The surface this antibody Fv covers is a patch of two helical stretches and nearby loops, where nonpolar side chains mix with polar and charged ones. It belongs to a HIT domain-containing protein from the Terrabacteria group. Every binding verdict here, like every structure, comes from computation rather than measurement.

Target: MFSSQPFDMDAYEKRSKGPCFICEMLAGNPDYHHHLIYEDQTTVAFLNTYPTVYGYVLVAPREHREQATGDFTLEDYLVLQRLIYQISEALRQVLPTERVYILTLGSQQANRHVHWHIVPLPPGVPYEQQQTAVLDISRGMLSIADEEMAVLAQTIRQAMDPHAAPHSGGMLG

Starting design: VH: QVQLVQSGAEVKKPGASVKVSCKAFGYTFTSYYIHWVRQAPGQGLEWVGWIKPENGRTNYAQKFQGRVTMTRDTSISTAYMELSRLRSDDTAVYYCARSRLLNMENDIWGQGTMVTVSS VL: DIQMTQSPSSVSASVGDRVTIACRASESVAIFLNWYQQRPGKAPQLLIYAASTLQSGVPSRFSGSGSGTDFTLTINSLQPEDFATYYCQQYGITSSTFGGGTKLEIK

Structure prediction before any mutation:
Amino acid sequence: MFSSQPFDMDAYEKRSKGPCFICEMLAGNPDYHHHLIYEDQTTVAFLNTYPTVYGYVLVAPREHREQATGDFTLEDYLVLQRLIYQISEALRQVLPTERVYILTLGSQQANRHVHWHIVPLPPGVPYEQQQTAVLDISRGMLSIADEEMAVLAQTIRQAMDPHAAPHSGGMLG
Amino acid sequence: QVQLVQSGAEVKKPGASVKVSCKAFGYTFTSYYIHWVRQAPGQGLEWVGWIKPENGRTNYAQKFQGRVTMTRDTSISTAYMELSRLRSDDTAVYYCARSRLLNMENDIWGQGTMVTVSS
Amino acid sequence: DIQMTQSPSSVSASVGDRVTIACRASESVAIFLNWYQQRPGKAPQLLIYAASTLQSGVPSRFSGSGSGTDFTLTINSLQPEDFATYYCQQYGITSSTFGGGTKLEIK
Repeated sequence: MFSSQPFDMDAYEKRSKGPCFICEMLAGNPDYHHHLIYEDQTTVAFLNTYPTVYGYVLVAPREHREQATGDFTLEDYLVLQRLIYQISEALRQVLPTERVYILTLGSQQANRHVHWHIVPLPPGVPYEQQQTAVLDISRGMLSIADEEMAVLAQTIRQAMDPHAAPHSGGMLG
Repeated sequence: QVQLVQSGAEVKKPGASVKVSCKAFGYTFTSYYIHWVRQAPGQGLEWVGWIKPENGRTNYAQKFQGRVTMTRDTSISTAYMELSRLRSDDTAVYYCARSRLLNMENDIWGQGTMVTVSS
Repeated sequence: DIQMTQSPSSVSASVGDRVTIACRASESVAIFLNWYQQRPGKAPQLLIYAASTLQSGVPSRFSGSGSGTDFTLTINSLQPEDFATYYCQQYGITSSTFGGGTKLEIK
């Protein structure tokens, strides 16, 4: 499908010591540009710029929070989980998917802002490249053109909205 | 077994309408989209539109907007396509096909219904 | 609408040959492209979806590649039963377009 390219781990590690990548993205810093799938007042979903799997999505609260449960009320947590479910189902409907991985990690580095990884593992991936291997960018990442990323993000967005398809009767009349 | 079975061939005069049926067997009808695709004699494939049987939502190719109506009856697992104000260039085999994915991978096709519009 | 251009329009080949069919979109369609085989007098059959994913039951001699605007269907060892017309199809959520077709003739 897409070729994998070697990843410069030294450059990545240097960037990991910089500012919060999600806060920079939300502030409009062009060095942190991502293709958004969904956003509202409290949550955001966007395509990973270092994808090891096609359609790799990240979901985060807009507010800078660091603890997966500890910085949420139950209600805020469940709102976020509903978005994660909706993203996962949209991915399953537009991409060949054997299994969706859903996880959150983070550290004290630039990735400290809590976010969930939503990874649509395609059929036929060898076992040793499954599971936690999809998180290892040192194995390489996909090279995807920016315009194709934009089309992918829009497709996922439209699949999430049960009303995303245009109404047939309204186009001419 | 999973299959789509379409109604029989139709011969129509210009200006008339035709309604083709597509009955689903062997799967949950409301879990899949139904697409309609036509093929004029000796020509390629042309997408007409889709219907989502769960809720009846439709999307039609611009060329057919205003002349095509797609409906379904979930109680008998049947989709319908009605094409009105027929003209001779509507002569074609009309296929129904299902897809699970919104990106229209049509894995099961009906046998086709020949619609002939004679002058 | 996105236009799909298939080439060649026809090809003659011998059993055992490798055949390549191209499909070009007028604008990026990401991976949202399917390939179909149609035998004379029959409904189309899905071969490949999402550019490169082989449909269940389709022989492994068929493969698809590409993304964006340029796509290829390859048959690695042509068999007599592969005599057919081949179509690509793109679609987004709101529209779909087929290519003009490629007729494969077996010598």

Residues are numbered sequentially along each chain, not by an antibody scheme. Binder residues are marked VH or VL, and unmarked ones are the target's. Each candidate is made from, and compared with, the template, meaning the best design so far.

## Candidate 1

What do VH T58D and VL T94I do to the starting design?

Result: Predicted binding is about unchanged, and the template stays. In CDR-L3, VL Thr94 rests against Pro166, a contact the isoleucine does not keep, and VL Phe32 also loses Val151. VH position 58, in CDR-H2, has no lasting contact with either side chain. The lost contacts appear dispensable.

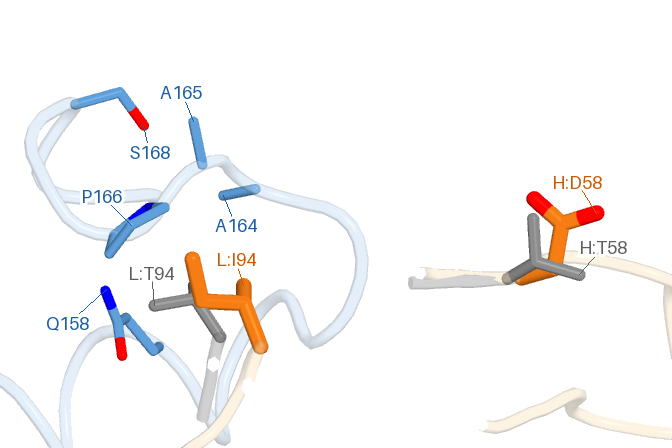
VL T94I and VH T58D, with old side chains gray, new ones orange, and target residues including Gln158 and Pro166 blue. Here and below, any dashes link polar atoms that lie close in one sampled model; the text follows the consensus of the predictions, so the two can differ.

## Candidate 2

How do VH L101G, VL F32R and VL T94V fare together?

Result: The modelled interface deteriorates sharply, and no reliable pose emerges. In the template, VH Leu101 of CDR-H3 lies against Gln93, VL Phe32 of CDR-L1 covers Val94, Val151 and Thr155, and VL Thr94 meets Pro166. Putting a charge on the phenylalanine's largely nonpolar site is a plausible cause, but the mutations cannot be separated.

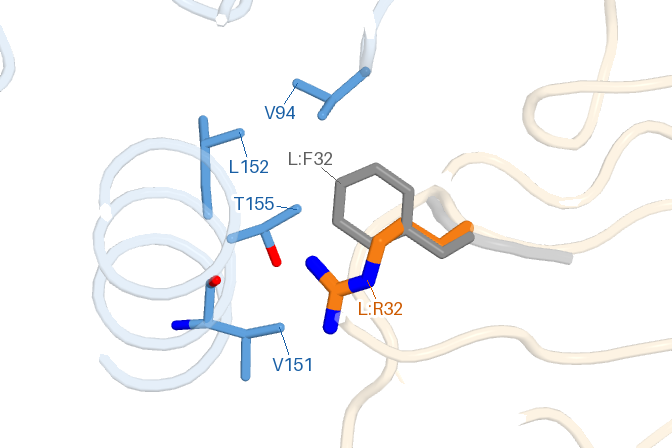
VL F32R laid onto the template's pose, beside Val94, Val151, Leu152 and Thr155.

## Candidate 3

What happens with two aromatic mutations, VL I31F and VL T53Y?

Result: The pair is computed to be strongly unfavorable. VL Ile31 of CDR-L1 nestles among Met1, Phe2 and Tyr54, while VL Thr53 of CDR-L2 touches Pro96. The rings may be too bulky for these sites, though the candidate cannot be placed confidently enough to tell.

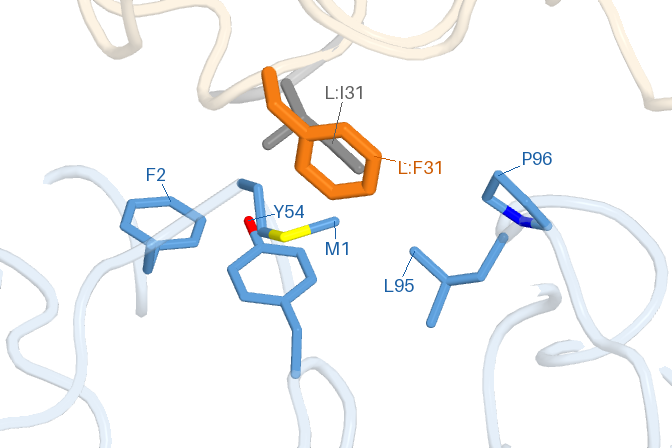
VL I31F with Met1, Phe2, Tyr54, Leu95 and Pro96.

## Candidate 4

What follows from VH R57M and VH M104L?

Result: The modelled interface improves, and this becomes the template. In CDR-H2, VH Met57 keeps the arginine's contact with His163 and adds Pro162. In CDR-H3, VH Leu104 reaches Val94 and Leu95, where methionine had no stable contact. The pose shifts, bringing VL Ile93 onto Ala159 and Pro162 and taking VH Leu102 off Ala159. Added nonpolar packing may explain the gain, though neither mutation is tested alone.

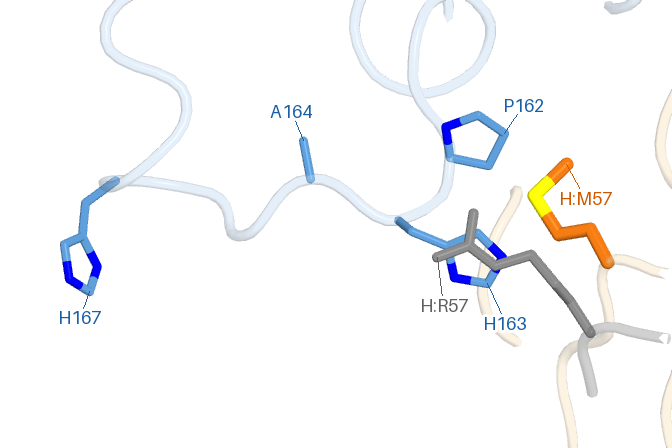
VH R57M with Pro162, His163, Ala164 and His167.

## Candidate 5

What does VL T53I do alone?

Result: It is expected to reduce affinity greatly. Isoleucine touches Pro96 as threonine does, but the pose shifts and VH Met57 loses His163. These contacts hardly explain so large a drop; the position may need a small or polar side chain.

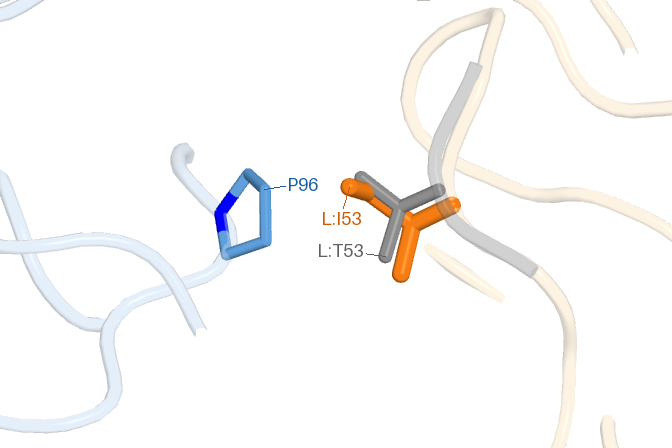
VL T53I beside Pro96.

## Candidate 6

How does the framework mutation VL Y49G fare?

Result: It underperforms badly in silico, with no dependable pose. VL Tyr49 lies against Pro96 in the template. Aromatic rings pair well with proline, and removing this one probably takes away an important support.

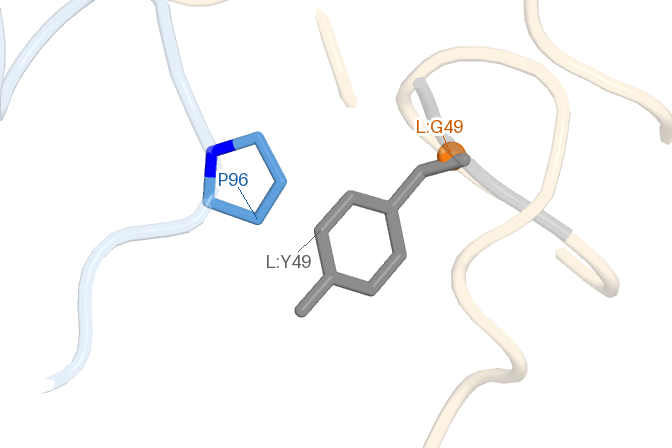
VL Y49G beside Pro96.

## Candidate 7

What comes of combining VH M57R, VH L102G and VL F32S?

Result: Predicted binding is greatly reduced, and the pose is uncertain. In the template, VH Met57 contacts Pro162 and His163, VH Leu102 forms a backbone hydrogen bond with Gln93, and VL Phe32 covers Val94, Leu95, Leu152 and Thr155. Serine probably leaves that last patch uncovered, although the other mutations may contribute.

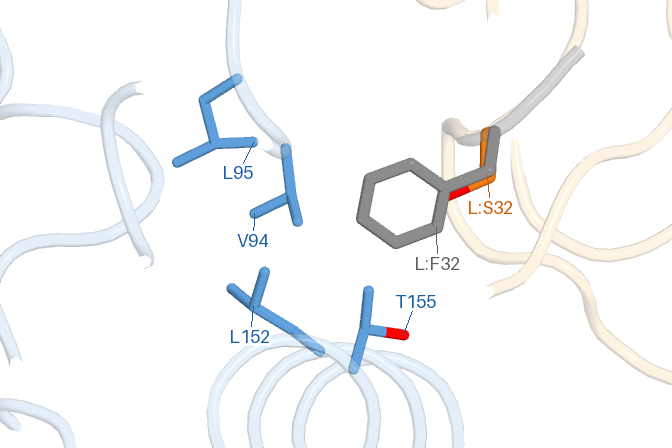
VL F32S laid onto the template's pose, with Val94, Leu95, Leu152 and Thr155.

## Candidate 8

What is the effect of VH L102G, L104P and N106D, all in CDR-H3?

Result: The set is computed to be roughly neutral and is not kept. In a shifted pose, VH Gly102 only grazes the stretch from Gln93 to Pro96, without the leucine's backbone bond. VH Pro104 gives up Val94 and Leu95, and VH position 106 stays out of contact. VH Leu101 loses Gln93 while VL Ser28 gains Glu147. The contacts do not explain why the losses cost so little.

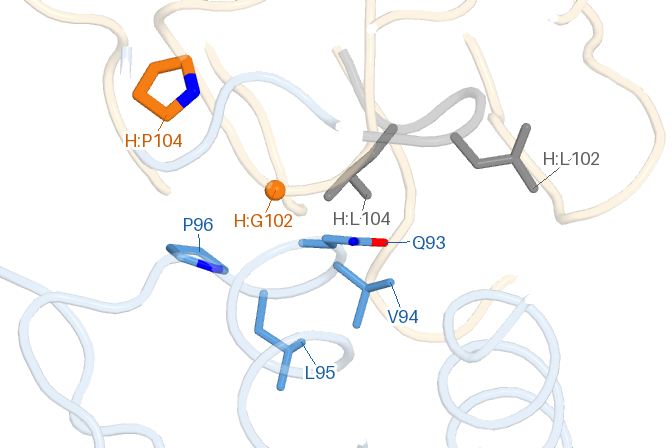
VH L102G and L104P beside Gln93 to Pro96, with the old binder laid onto the new pose.

## Candidate 9

Where do VH T58L, VL F32M and VL T53I lead?

Result: The modelled interface deteriorates severely, leaving no trustworthy pose. VH Thr58 only brushes His163, whereas VL Phe32 covers the patch around Val94 and VL Thr53 meets Pro96. Since VL T53I is very damaging alone, it could account for the outcome without the others.

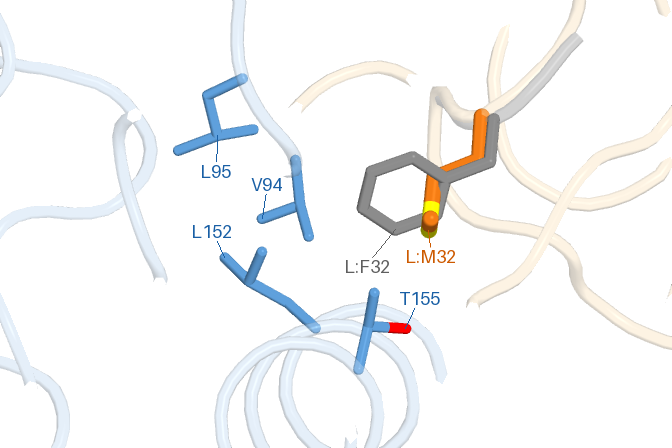
VL F32M laid onto the template's pose, with Val94, Leu95, Leu152 and Thr155.

## Candidate 10

How do VH M57K, VH D107L and VL I93V fare?

Result: They are expected to enhance affinity greatly, and all enter the template. In CDR-L3, the shorter VL Val93 keeps Gln158 and Ala159 but releases Pro162. VH Lys57 gives up Pro162 and His163, and VH position 107, in CDR-H3, has no lasting contact before or after.

The pose shifts: VH Leu104 leaves Val94, VH Arg100 settles against Gln93, and the backbone of VH Leu101 gains hydrogen bonds to Gln93. The benefit may come from this reseating of CDR-H3, but no single mutation can take the credit.

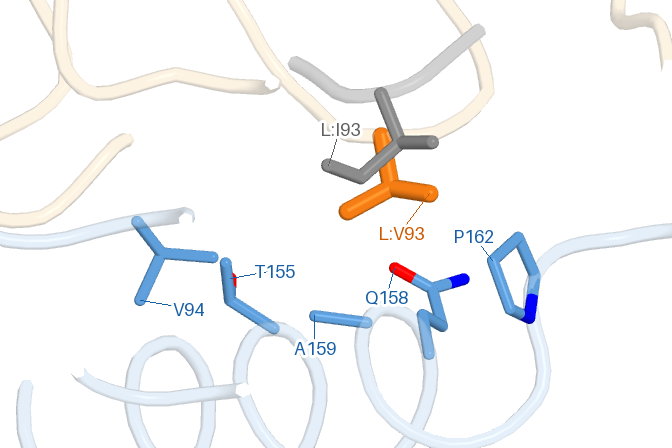
VL I93V with Val94, Thr155, Gln158, Ala159 and Pro162.

## Candidate 11

What does VH S31D change in CDR-H1?

Result: Predicted binding stays about level, so the template stands. Unlike serine, the aspartate touches His167 and hydrogen-bonds to it, and VH Asn55 gains a bond to Asp161. Such polar contacts may do little more than replace bonds to water.

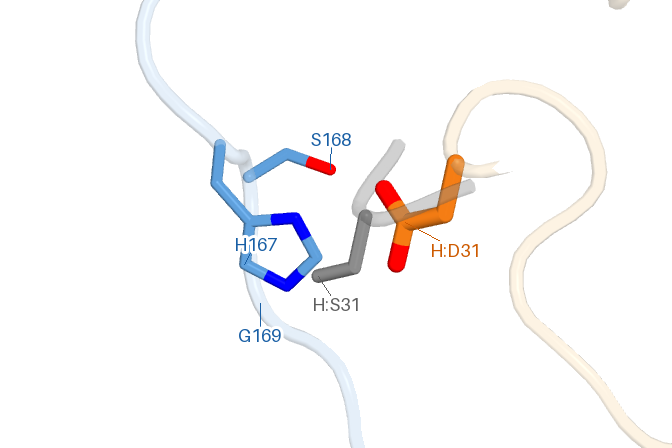
VH S31D with His167, Ser168 and Gly169.

## Candidate 12

What does VL Y91N change in CDR-L3?

Result: This candidate outperforms the template in silico and replaces it. Neither tyrosine nor asparagine makes a persistent target contact, so the contacts offer no explanation. An indirect effect on the shape of nearby loops is possible.

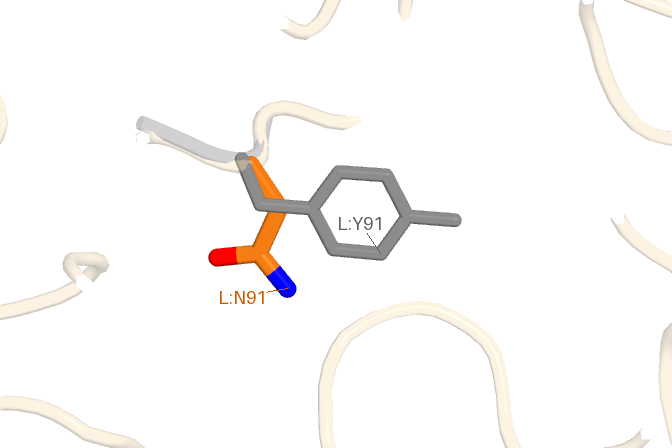
VL Y91N, with no target residue close enough to draw.

## Candidate 13

What happens with VH K52Y in CDR-H2?

Result: Expected affinity is much the same, and the mutation is not carried forward. The lysine's salt bridge to Asp161 gives way to tyrosine packing against His163. VH Tyr33, VH Trp50 and VH Asn55 gain contacts with Pro162, and VH Glu54 no longer sits near the like charge of Asp161. Gains and losses seem to cancel.

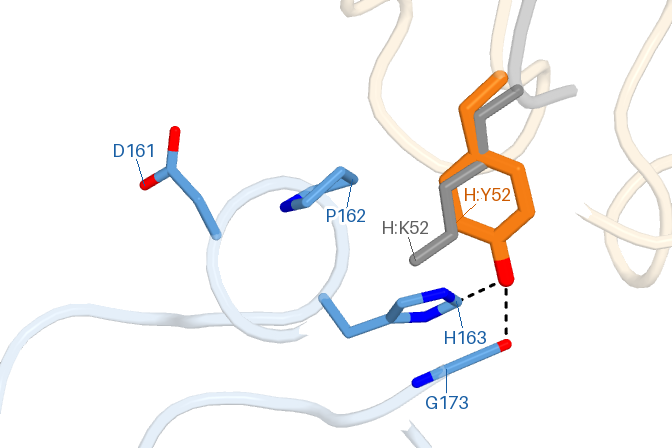
VH K52Y with Asp161, Pro162 and His163.

## Candidate 14

How do VL F32T, A50F and T53W work together?

Result: The combination is computed to be highly unfavorable. VL Thr32 loses the phenylalanine's whole patch. In CDR-L2, both new rings retain Pro96, with VL Phe50 adding Val94 and Leu95, and VL Trp53 adding Met1, Pro122 and Pro123. Yet VL Tyr49 loses Pro96, VL Val93 loses Ala159, and VH Asn103 loses its bond to the Arg92 backbone. The added bulk apparently cannot replace the original fit.

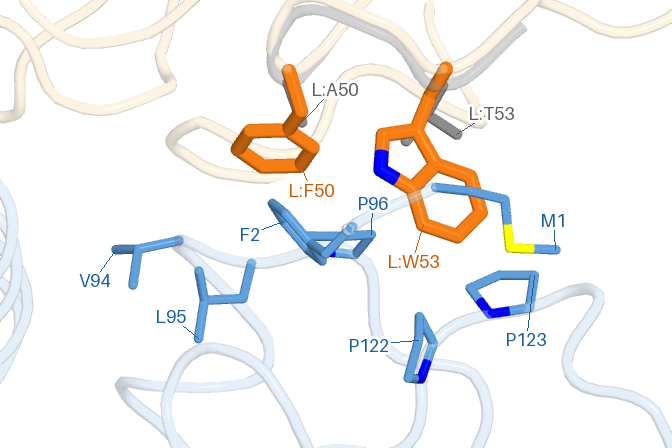
VL T53W and A50F with Met1, Val94, Leu95, Pro96, Pro122 and Pro123.

## Candidate 15

What follows from VH L101N, VL S28V and VL A30I?

Result: Predicted binding is sharply reduced. VH Asn101 still touches Gln93 and bonds to the Arg92 backbone, but lacks the leucine's backbone bonds to Gln93 and its contact with Ala159. VH Arg100 stops packing against Arg92 and Gln93, although VH Tyr33 and VH Leu102 gain bonds to Gln93.

In CDR-L1, VL Val28 presses on Glu147, which serine only skims, and VL Ile30 extends beyond Val151 to Glu148 and Leu152. A disturbed CDR-H3, or nonpolar groups crowding the glutamates, could outweigh the new contacts.

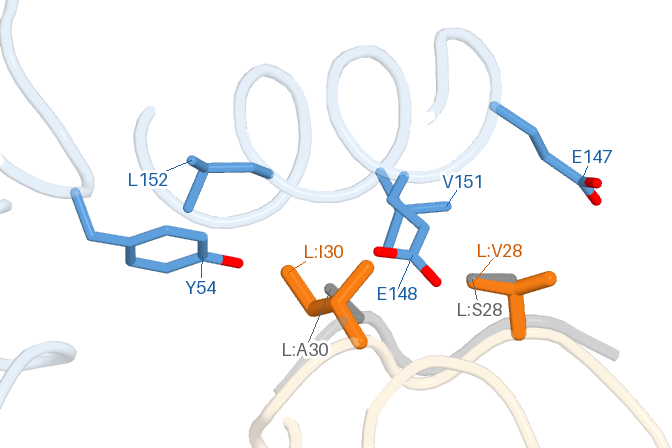
VL A30I and S28V with Glu147, Glu148, Val151 and Leu152.

## Candidate 16

What does the added hydroxyl of VL F32Y do?

Result: The modelled interface deteriorates. Tyrosine keeps Val94 and Thr155 and hydrogen-bonds to the Val94 backbone, but loses Leu95 and Leu152, while VL Val93 loses Ala159. This suggests that nonpolar packing is worth more here than a new hydrogen bond.

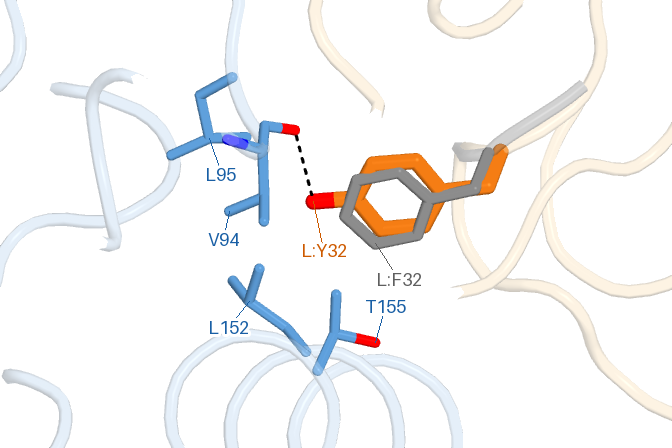
VL F32Y with Val94, Leu95, Leu152 and Thr155.

## Candidate 17

What comes of VH Y33M with VL V93G?

Result: The pair underperforms in silico and is not kept. VH Tyr33 of CDR-H1 rests on Gln93, and VL Val93 on Gln158 and Ala159. Neither replacement holds a steady contact, so lost packing at either site may be responsible.

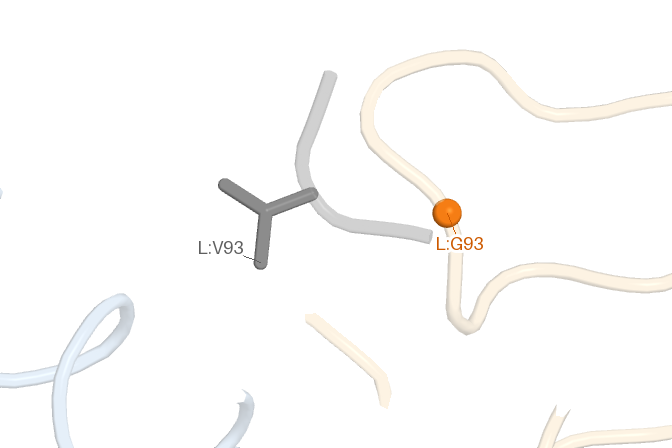
VL V93G, with the old binder laid onto the new pose and no target residue close enough to draw.

## The resulting design

Candidate 12 is the best overall, with predicted binding far better than at the start. It carries VH R57K (by way of methionine), VH M104L, VH D107L, VL Y91N and VL I93V.

Final design: VH: QVQLVQSGAEVKKPGASVKVSCKAFGYTFTSYYIHWVRQAPGQGLEWVGWIKPENGKTNYAQKFQGRVTMTRDTSISTAYMELSRLRSDDTAVYYCARSRLLNLENLIWGQGTMVTVSS VL: DIQMTQSPSSVSASVGDRVTIACRASESVAIFLNWYQQRPGKAPQLLIYAASTLQSGVPSRFSGSGSGTDFTLTINSLQPEDFATYYCQQNGVTSSTFGGGTKLEIK

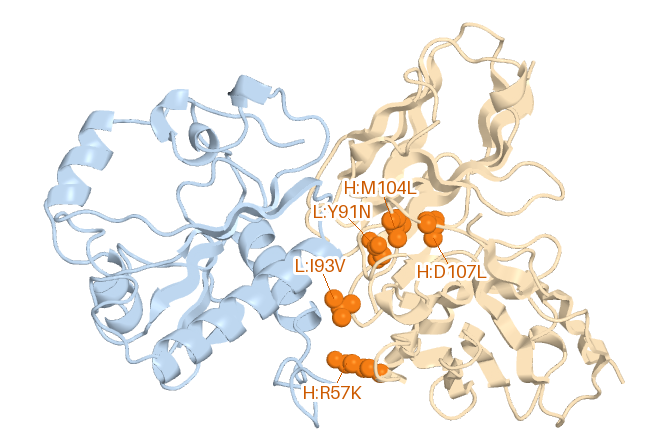
The whole final complex, with the target pale blue, the binder pale orange and side chains that differ from the start as orange spheres.

What does this target want from a binder? The predictions favor a nonpolar aromatic ring at VL 32, covering Val94, Leu95, Leu152 and Thr155. Every candidate that replaces this phenylalanine fares worse, though only tyrosine is tested alone. Around Pro96, they favor the ring of VL Tyr49 beside the small VL Ala50 and VL Thr53. Aliphatic side chains appear to suit VL 31, against Met1, Phe2 and Tyr54, and VL 93, against Gln158 and Ala159, on the evidence of combined mutations.

In VH, the favored pose has CDR-H3 positions 100 to 103 hydrogen-bonded to Arg92, Gln93 and Leu95, largely through the target's backbone, with VH Leu101 and VH Tyr33 against Gln93. VH 52 accepts either lysine or tyrosine, and residues without direct contact, such as VL Asn91, can still matter.

The predictions argue against enlarging VL Thr53, stripping the ring from VL Tyr49 or making VL 32 more polar, and they suggest caution in replacing VH Leu101. They give little reward for extra polar contacts near His167, or for new contacts made at the expense of the packing from Val94 to Pro96.